The target is a MarR family winged helix-turn-helix transcriptional regulator from Devosiaceae.

Target sequence: MSNSMSALRRLIRANLLFIDHQREINAALMNTFLGVATYCNDPDIKDPLSIKELAKRLDLAPSTVSRHLRYLGHWQRKGVPGMGLVETMRSPHDDRAKHVRLTPEGEALLVRLMRILD

Starting nanobody, numbered sequentially along the chain: EVQLVESGGGLVQPGGSLRLSCTASGMSFRIIAMGWYRQAPGNQRELAATIFRNGEIEYADSVKGRFTISRDKNTVYLQMNSLKPEDTAVYYCHLITTRRFRRFQEYWGQGTQVTVSS

A model of the two together, with the target as the first chain:
Amino acid sequence: MSNSMSALRRLIRANLLFIDHQREINAALMNTFLGVATYCNDPDIKDPLSIKELAKRLDLAPSTVSRHLRYLGHWQRKGVPGMGLVETMRSPHDDRAKHVRLTPEGEALLVRLMRILD
Amino acid sequence: EVQLVESGGGLVQPGGSLRLSCTASGMSFRIIAMGWYRQAPGNQRELAATIFRNGEIEYADSVKGRFTISRDKNTVYLQMNSLKPEDTAVYYCHLITTRRFRRFQEYWGQGTQVTVSS
Repeated sequence: MSNSMSALRRLIRANLLFIDHQREINAALMNTFLGVATYCNDPDIKDPLSIKELAKRLDLAPSTVSRHLRYLGHWQRKGVPGMGLVETMRSPHDDRAKHVRLTPEGEALLVRLMRILD
Repeated sequence: EVQLVESGGGLVQPGGSLRLSCTASGMSFRIIAMGWYRQAPGNQRELAATIFRNGEIEYADSVKGRFTISRDKNTVYLQMNSLKPEDTAVYYCHLITTRRFRRFQEYWGQGTQVTVSS
């Protein structure tokens, strides 16, 4: 009983961390960040998850995930900064394929989330 | 692998100061966060201070204004001023690393005793 209420309080605190970064953040955008942190952490650096594979795991369209990654990244669009939490890079074996990783700012957020959800 | 070497603990009177240091050594790692946890007898280990790769710093409420964390390359320092008997604990260096999209790895020092006694 008290475990369940403690878990809900931890979830509220985790949501507040995201809200502190972007006041109008929505759950799908939060999930894209969590997906990067969870699924793009492959020990074999030559096989990081592509944006296409990330979208499949999140049950989102690839175009939606690409838009989310711009919001989470350095630039939402030309001249408009993003949240700076993720970055994308082109695959060395396929110029059209992109993969994604956390920035130092994204890493700090993840560490804070893990401490809350402990 | 990664090794942590801590120093700087000891016995001081209330109101005194100590400076802790911790150096991380090893090959092929990137520091995500470095910091200090402390554990008093009979208590759980608790965060005292963390410095993140992006430069952000967090302190436990109980040490804010009295402790200052800083980092120079692979060495983290904790300047502890206005020490109180409640600060008596074993202080553990804590390191979170990653290697090129690999999972986060945690490392703990052996601990250094800080005793504040009149």

All structures and binding effects described here are computed estimates that await experimental confirmation.

The first variant carries p.Phe101Ile in CDR3, where the phenylalanine only grazes target Asp42. The likely effect is that predicted binding gets neither stronger nor weaker. No reliable pose emerges to explain this, and the starting design remains the reference, the best design so far.

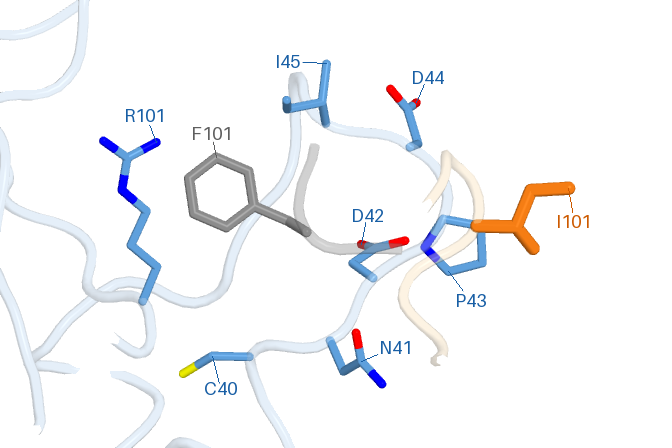
Substitution p.Phe101Ile overlaid on the earlier pose near target Asn41, Asp42 and Ile45, with the old side chain gray, the new one orange and target residues blue. Each close-up shows one of several predicted models, with close polar atoms joined by dashes; the text counts only contacts that most of the models share.

The next variant pairs p.Phe52Tyr with p.Glu106Gln. In CDR2, Phe52 rests against target Ala108, Val111 and Arg112, while Glu106 in CDR3 has no stable partner. If both substitutions are introduced, binding is predicted to improve, and this variant becomes the reference. Tyr52 keeps the packing and adds a hydrogen bond to target Arg115, which binder Thr50 releases, and binder Ala33 meets target Val111. Since Gln106 makes no lasting contact, the new hydroxyl is a plausible cause, although it is not tested alone.

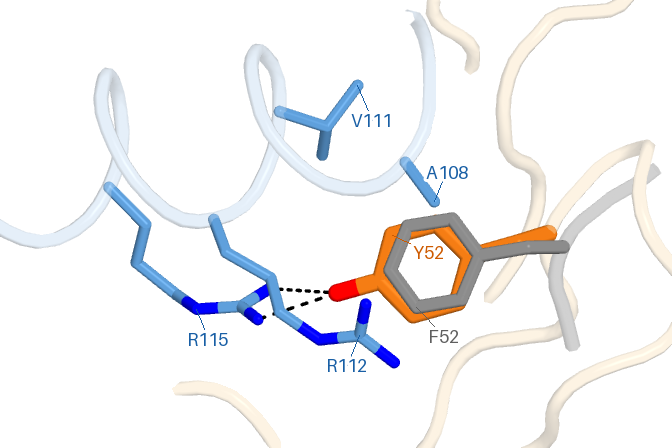
Substitution p.Phe52Tyr beside target Ala108, Val111, Arg112 and Arg115.

Within CDR3, p.Thr97Ile, p.Arg100Pro and p.Phe104Tyr come together. Thr97 has no regular partner, Arg100 lies against target Asp44, and Phe104 against target Leu110 and Met114. In this variant, the modelled association is stronger than in the reference, and all three are kept. Ile97 remains unengaged, Pro100 meets target Ile45, and Tyr104 contacts target Asn41, Leu102 and Leu110, hydrogen bonding to Asn41. Binder Tyr37 also settles against target Arg115. The added polar bond and a stiffer loop may both help, but their contributions cannot be separated.

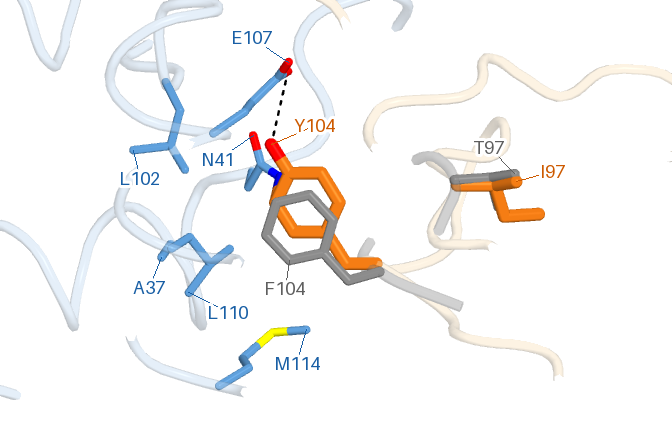
Substitutions p.Phe104Tyr and p.Thr97Ile with target Asn41, Leu102, Glu107, Leu110 and Met114.

Another variant combines p.Glu58Trp, p.Phe101Ala and p.Tyr104Thr. Glu58 in CDR2 forms salt bridges with target Arg112 and Arg115, Phe101 touches target Ile45 and makes a backbone hydrogen bond to Asp42, and Tyr104 holds the contacts just described. Judged against the reference, the combination confers greatly diminished predicted binding and is discarded. The complex cannot be modelled reliably, but removing a complementary charge and two contacting rings could account for the loss.

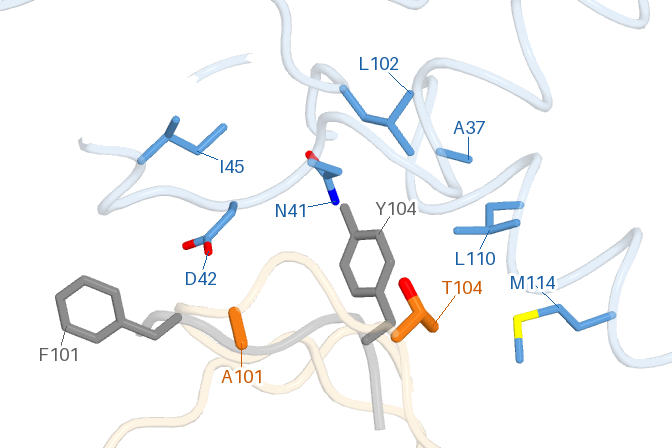
Substitutions p.Tyr104Thr and p.Phe101Ala with target Asn41, Asp42, Ile45, Leu102 and Leu110.

The substitutions p.Ile32Tyr and p.Phe101Glu alter a CDR1 residue lying against target Glu107 and the CDR3 residue contacting target Asp42 and Ile45. Their expected effect is that binding gets much weaker, so neither is retained. No dependable pose results. Tyrosine may be too bulky, or glutamate may be repelled by the target's acidic loop.

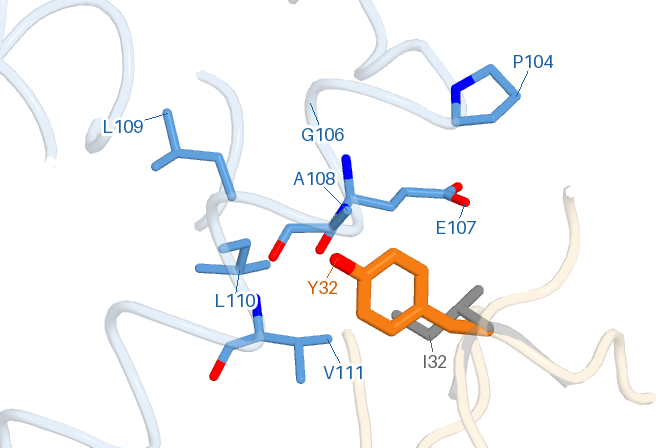
Substitution p.Ile32Tyr overlaid on the earlier pose near target Pro104, Glu107 and Val111.

The substitution p.Ile96Val shortens a CDR3 side chain that contacts target Val111 and Met114. If it is introduced, binding is predicted to improve, and it is carried forward. Val96 preserves both contacts, while binder Gln106 now reaches target Met114. Removing one carbon may let the loop sit closer to this hydrophobic face of the helix.

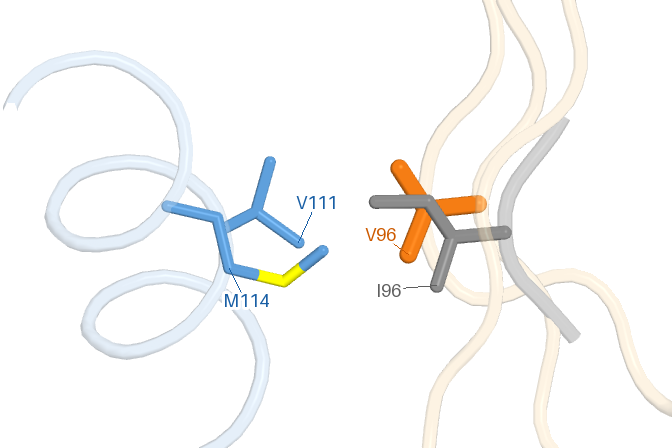
Substitution p.Ile96Val against target Val111 and Met114.

Nearby, p.Thr98Lys replaces a CDR3 threonine with no persistent target contact. In this variant, computed binding is stronger than in the reference, which it replaces. Lys98 only brushes target Asn41, but binder Tyr104 gains a hydrogen bond to target Glu107. Binder Ile32 and Phe101 lose their packing with target Val111 and Ile45, respectively. The benefit may be indirect, or may reflect a positive charge near the target's acidic loop.

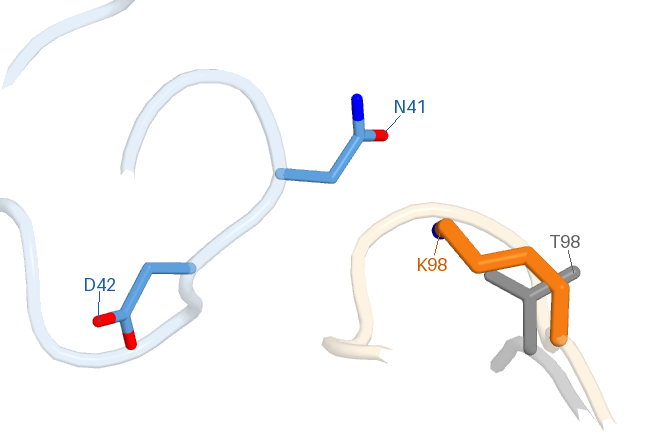
Substitution p.Thr98Lys near target Asn41 and Asp42.

With p.Tyr104Lys, a flexible cation replaces the ring that lies against target Leu102, Glu107 and Leu110 and hydrogen bonds to Glu107. Judged against the reference, it confers greatly diminished predicted binding and is dropped. Lys104 finds no stable partner and the pose shifts, suggesting that a charge opposite to that of target Glu107 cannot replace the ring's fit.

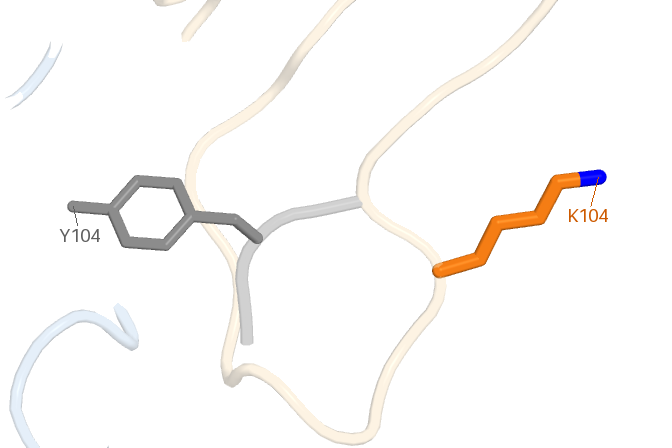
Substitution p.Tyr104Lys, with the old binder overlaid on the new pose and no target residue near enough to draw.

The following variant joins p.Tyr52Asn, p.Asn54Ser and p.Tyr104Phe. Tyr52 covers target Ala108, Val111 and Arg112 and bonds to Arg115, its CDR2 neighbour Asn54 touches target Pro104, and binder Tyr104 bonds to target Glu107. The likely effect is that modelled binding gets much weaker, and the reference stands. Without a trustworthy pose, the loss of a ring at binder position 52 and a hydroxyl at 104 are only candidate explanations.

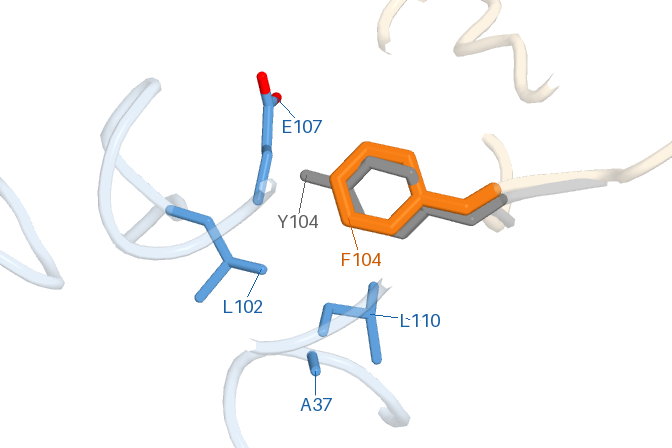
Substitution p.Tyr104Phe overlaid on the earlier pose beside target Ala37, Leu102, Glu107 and Leu110.

In CDR3, p.Arg102Pro accompanies p.Gln106His. Arg102 lightly contacts target Asn41, whereas Gln106 rests on target Met114 and hydrogen bonds to Asp118. If both are introduced, binding is expected to weaken sharply, so they are set aside. Neither new residue holds the target, and binder Tyr104 loses target Leu102 and Glu107. New packing of binder Ile32 on target Val111 and a salt bridge from binder Lys98 to target Asp42 do not compensate. Either substitution could be unsettling the loop.

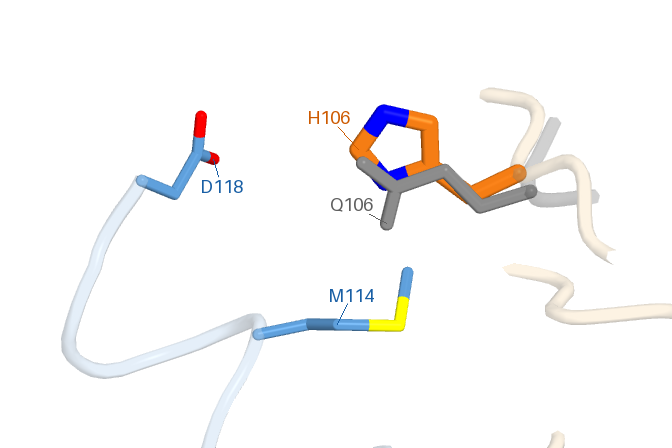
Substitution p.Gln106His beside target Met114 and Asp118.

The substitution p.Ile32Phe enlarges the CDR1 side chain adjoining target Glu107. In this variant, predicted binding is far weaker than in the reference, and isoleucine stays. No reliable pose is obtained, but together with the earlier tyrosine variant, the result suggests too little room for an aromatic ring.

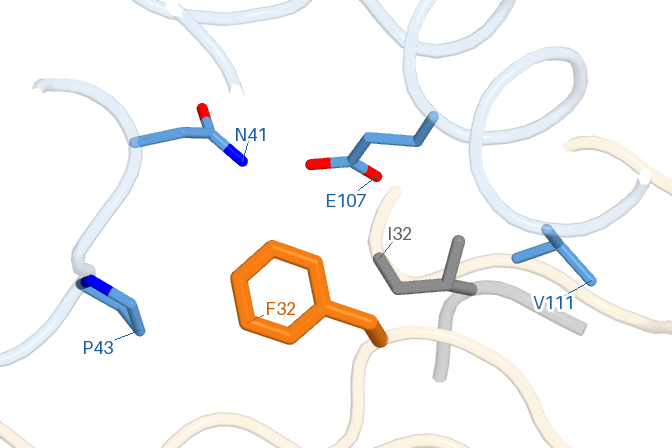
Substitution p.Ile32Phe with target Asn41, Pro43, Glu107 and Val111.

In CDR2, p.Arg53Tyr replaces an arginine that touches target Pro104 and forms a salt bridge with Glu107. Judged against the reference, it confers diminished computed binding and is not kept. Tyr53 retains the proline contact but loses the ion pair, so the charge appears to matter.

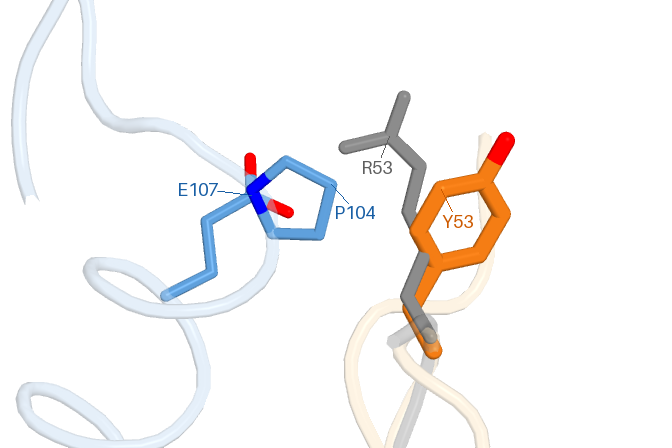
Substitution p.Arg53Tyr beside target Pro104 and Glu107.

Also in CDR2, p.Thr50Tyr replaces a small residue in marginal contact with target Arg115. The expected effect is that binding gets weaker, leaving the reference unchanged. Tyr50 reaches target Val111, but binder framework residue Leu47 loses target Arg115. The ring may gain its contact by disturbing the packing around that arginine.

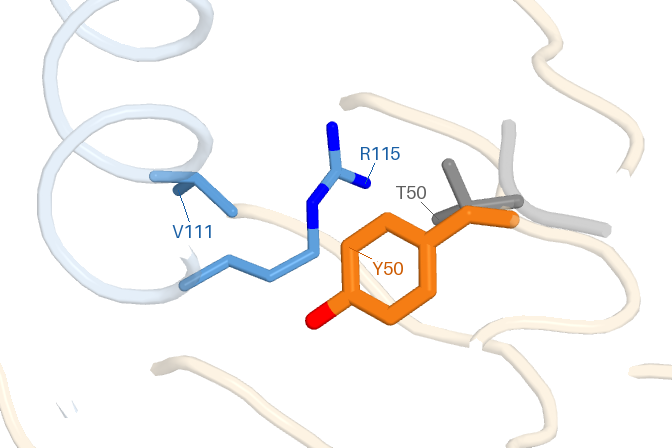
Substitution p.Thr50Tyr with target Val111 and Arg115.

Made alone, p.Tyr104Phe removes only the hydroxyl that bonds to target Glu107. If it is introduced, binding is predicted to weaken greatly, and tyrosine is retained. Phe104 still contacts target Leu102, Glu107 and Leu110, while binder Lys98 gains a salt bridge to target Asp42 and binder Phe101 meets target Asp44 and Ile45. So large a loss despite preserved packing points to the importance of the hydrogen bond.

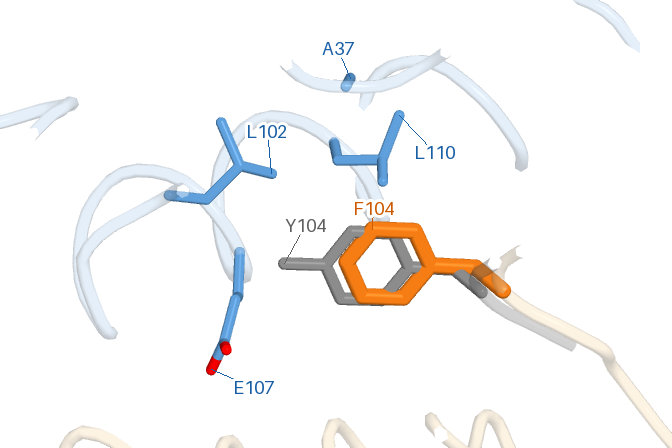
Substitution p.Tyr104Phe among target Ala37, Leu102, Glu107 and Leu110.

A further variant combines p.Ser28Gly and p.Ile32Val in CDR1 with p.Phe101Gly and p.Arg103Pro in CDR3. Ser28 has no stable partner, Ile32 adjoins target Glu107, and Phe101 grazes target Asn41. Arg103 shares a backbone hydrogen bond with target Asn41 and forms salt bridges with Asp42 and Asp44. In this variant, modelled binding is stronger than in the reference, and all four are adopted. Val32 keeps its contact, Gly101 skims target Asn41 and Asp42, and Gly28 and Pro103 make no lasting contact. The contacts do not explain the gain, which might arise from altered loop conformation.

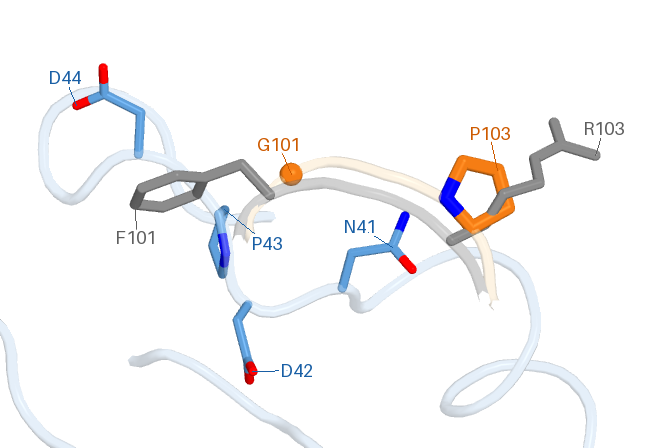
Substitutions p.Arg103Pro and p.Phe101Gly near target Asn41, Asp42, Pro43 and Asp44.

On this new background, p.Tyr104Lys again replaces the tyrosine that contacts target Leu102, Glu107 and Leu110. Judged against the reference, it confers greatly diminished predicted binding and is rejected. No dependable pose emerges, consistent with a continued need for both ring and hydroxyl.

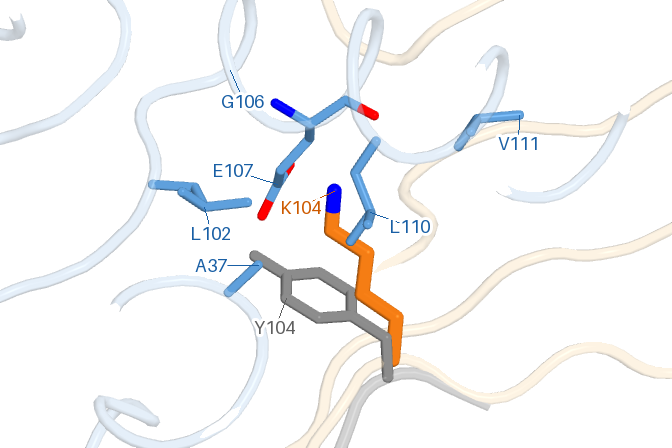
Substitution p.Tyr104Lys overlaid on the earlier pose near target Leu102, Glu107 and Leu110.

The best design overall carries p.Ser28Gly, p.Ile32Val, p.Phe52Tyr, p.Ile96Val, p.Thr97Ile, p.Thr98Lys, p.Arg100Pro, p.Phe101Gly, p.Arg103Pro, p.Phe104Tyr and p.Glu106Gln. Its interface is modelled with confidence, and it is predicted to bind far better than the starting nanobody.

Final sequence: EVQLVESGGGLVQPGGSLRLSCTASGMGFRIVAMGWYRQAPGNQRELAATIYRNGEIEYADSVKGRFTISRDKNTVYLQMNSLKPEDTAVYYCHLVIKRPGRPYQQYWGQGTQVTVSS

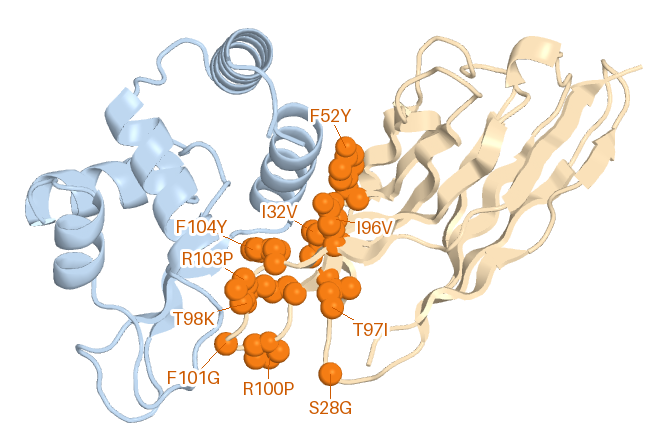
The whole final complex, with the target pale blue, the binder pale orange and side chains that differ from the start as orange spheres.

The predictions favor a binder that covers the target's helical face from Pro104 to Arg115, matching its hydrophobic middle and the charges on either side. The clearest preference is for tyrosine at binder position 104, with its ring against target Leu102 and Leu110 and its hydroxyl bonded to Glu107. Binder Arg53 supplies a favorable charge to the same glutamate, as does Arg30 in the final model. Compact binder residues Ala33 and Val96 join Tyr52 around target Val111, and binder Gln106 lies against target Met114. Binder Glu56 and Glu58 pair with target Arg112, while binder Glu58, Tyr37 and Tyr52 engage target Arg115, although none of these is tested alone.

The predictions disfavor aromatic rings at binder positions 32 and 50, loss of the charge at 53, and phenylalanine or lysine at 104. Salt bridges to the target loop around Asp42 appear more dispensable, and gaining one does not make up for losing the hydrogen bond between binder Tyr104 and target Glu107.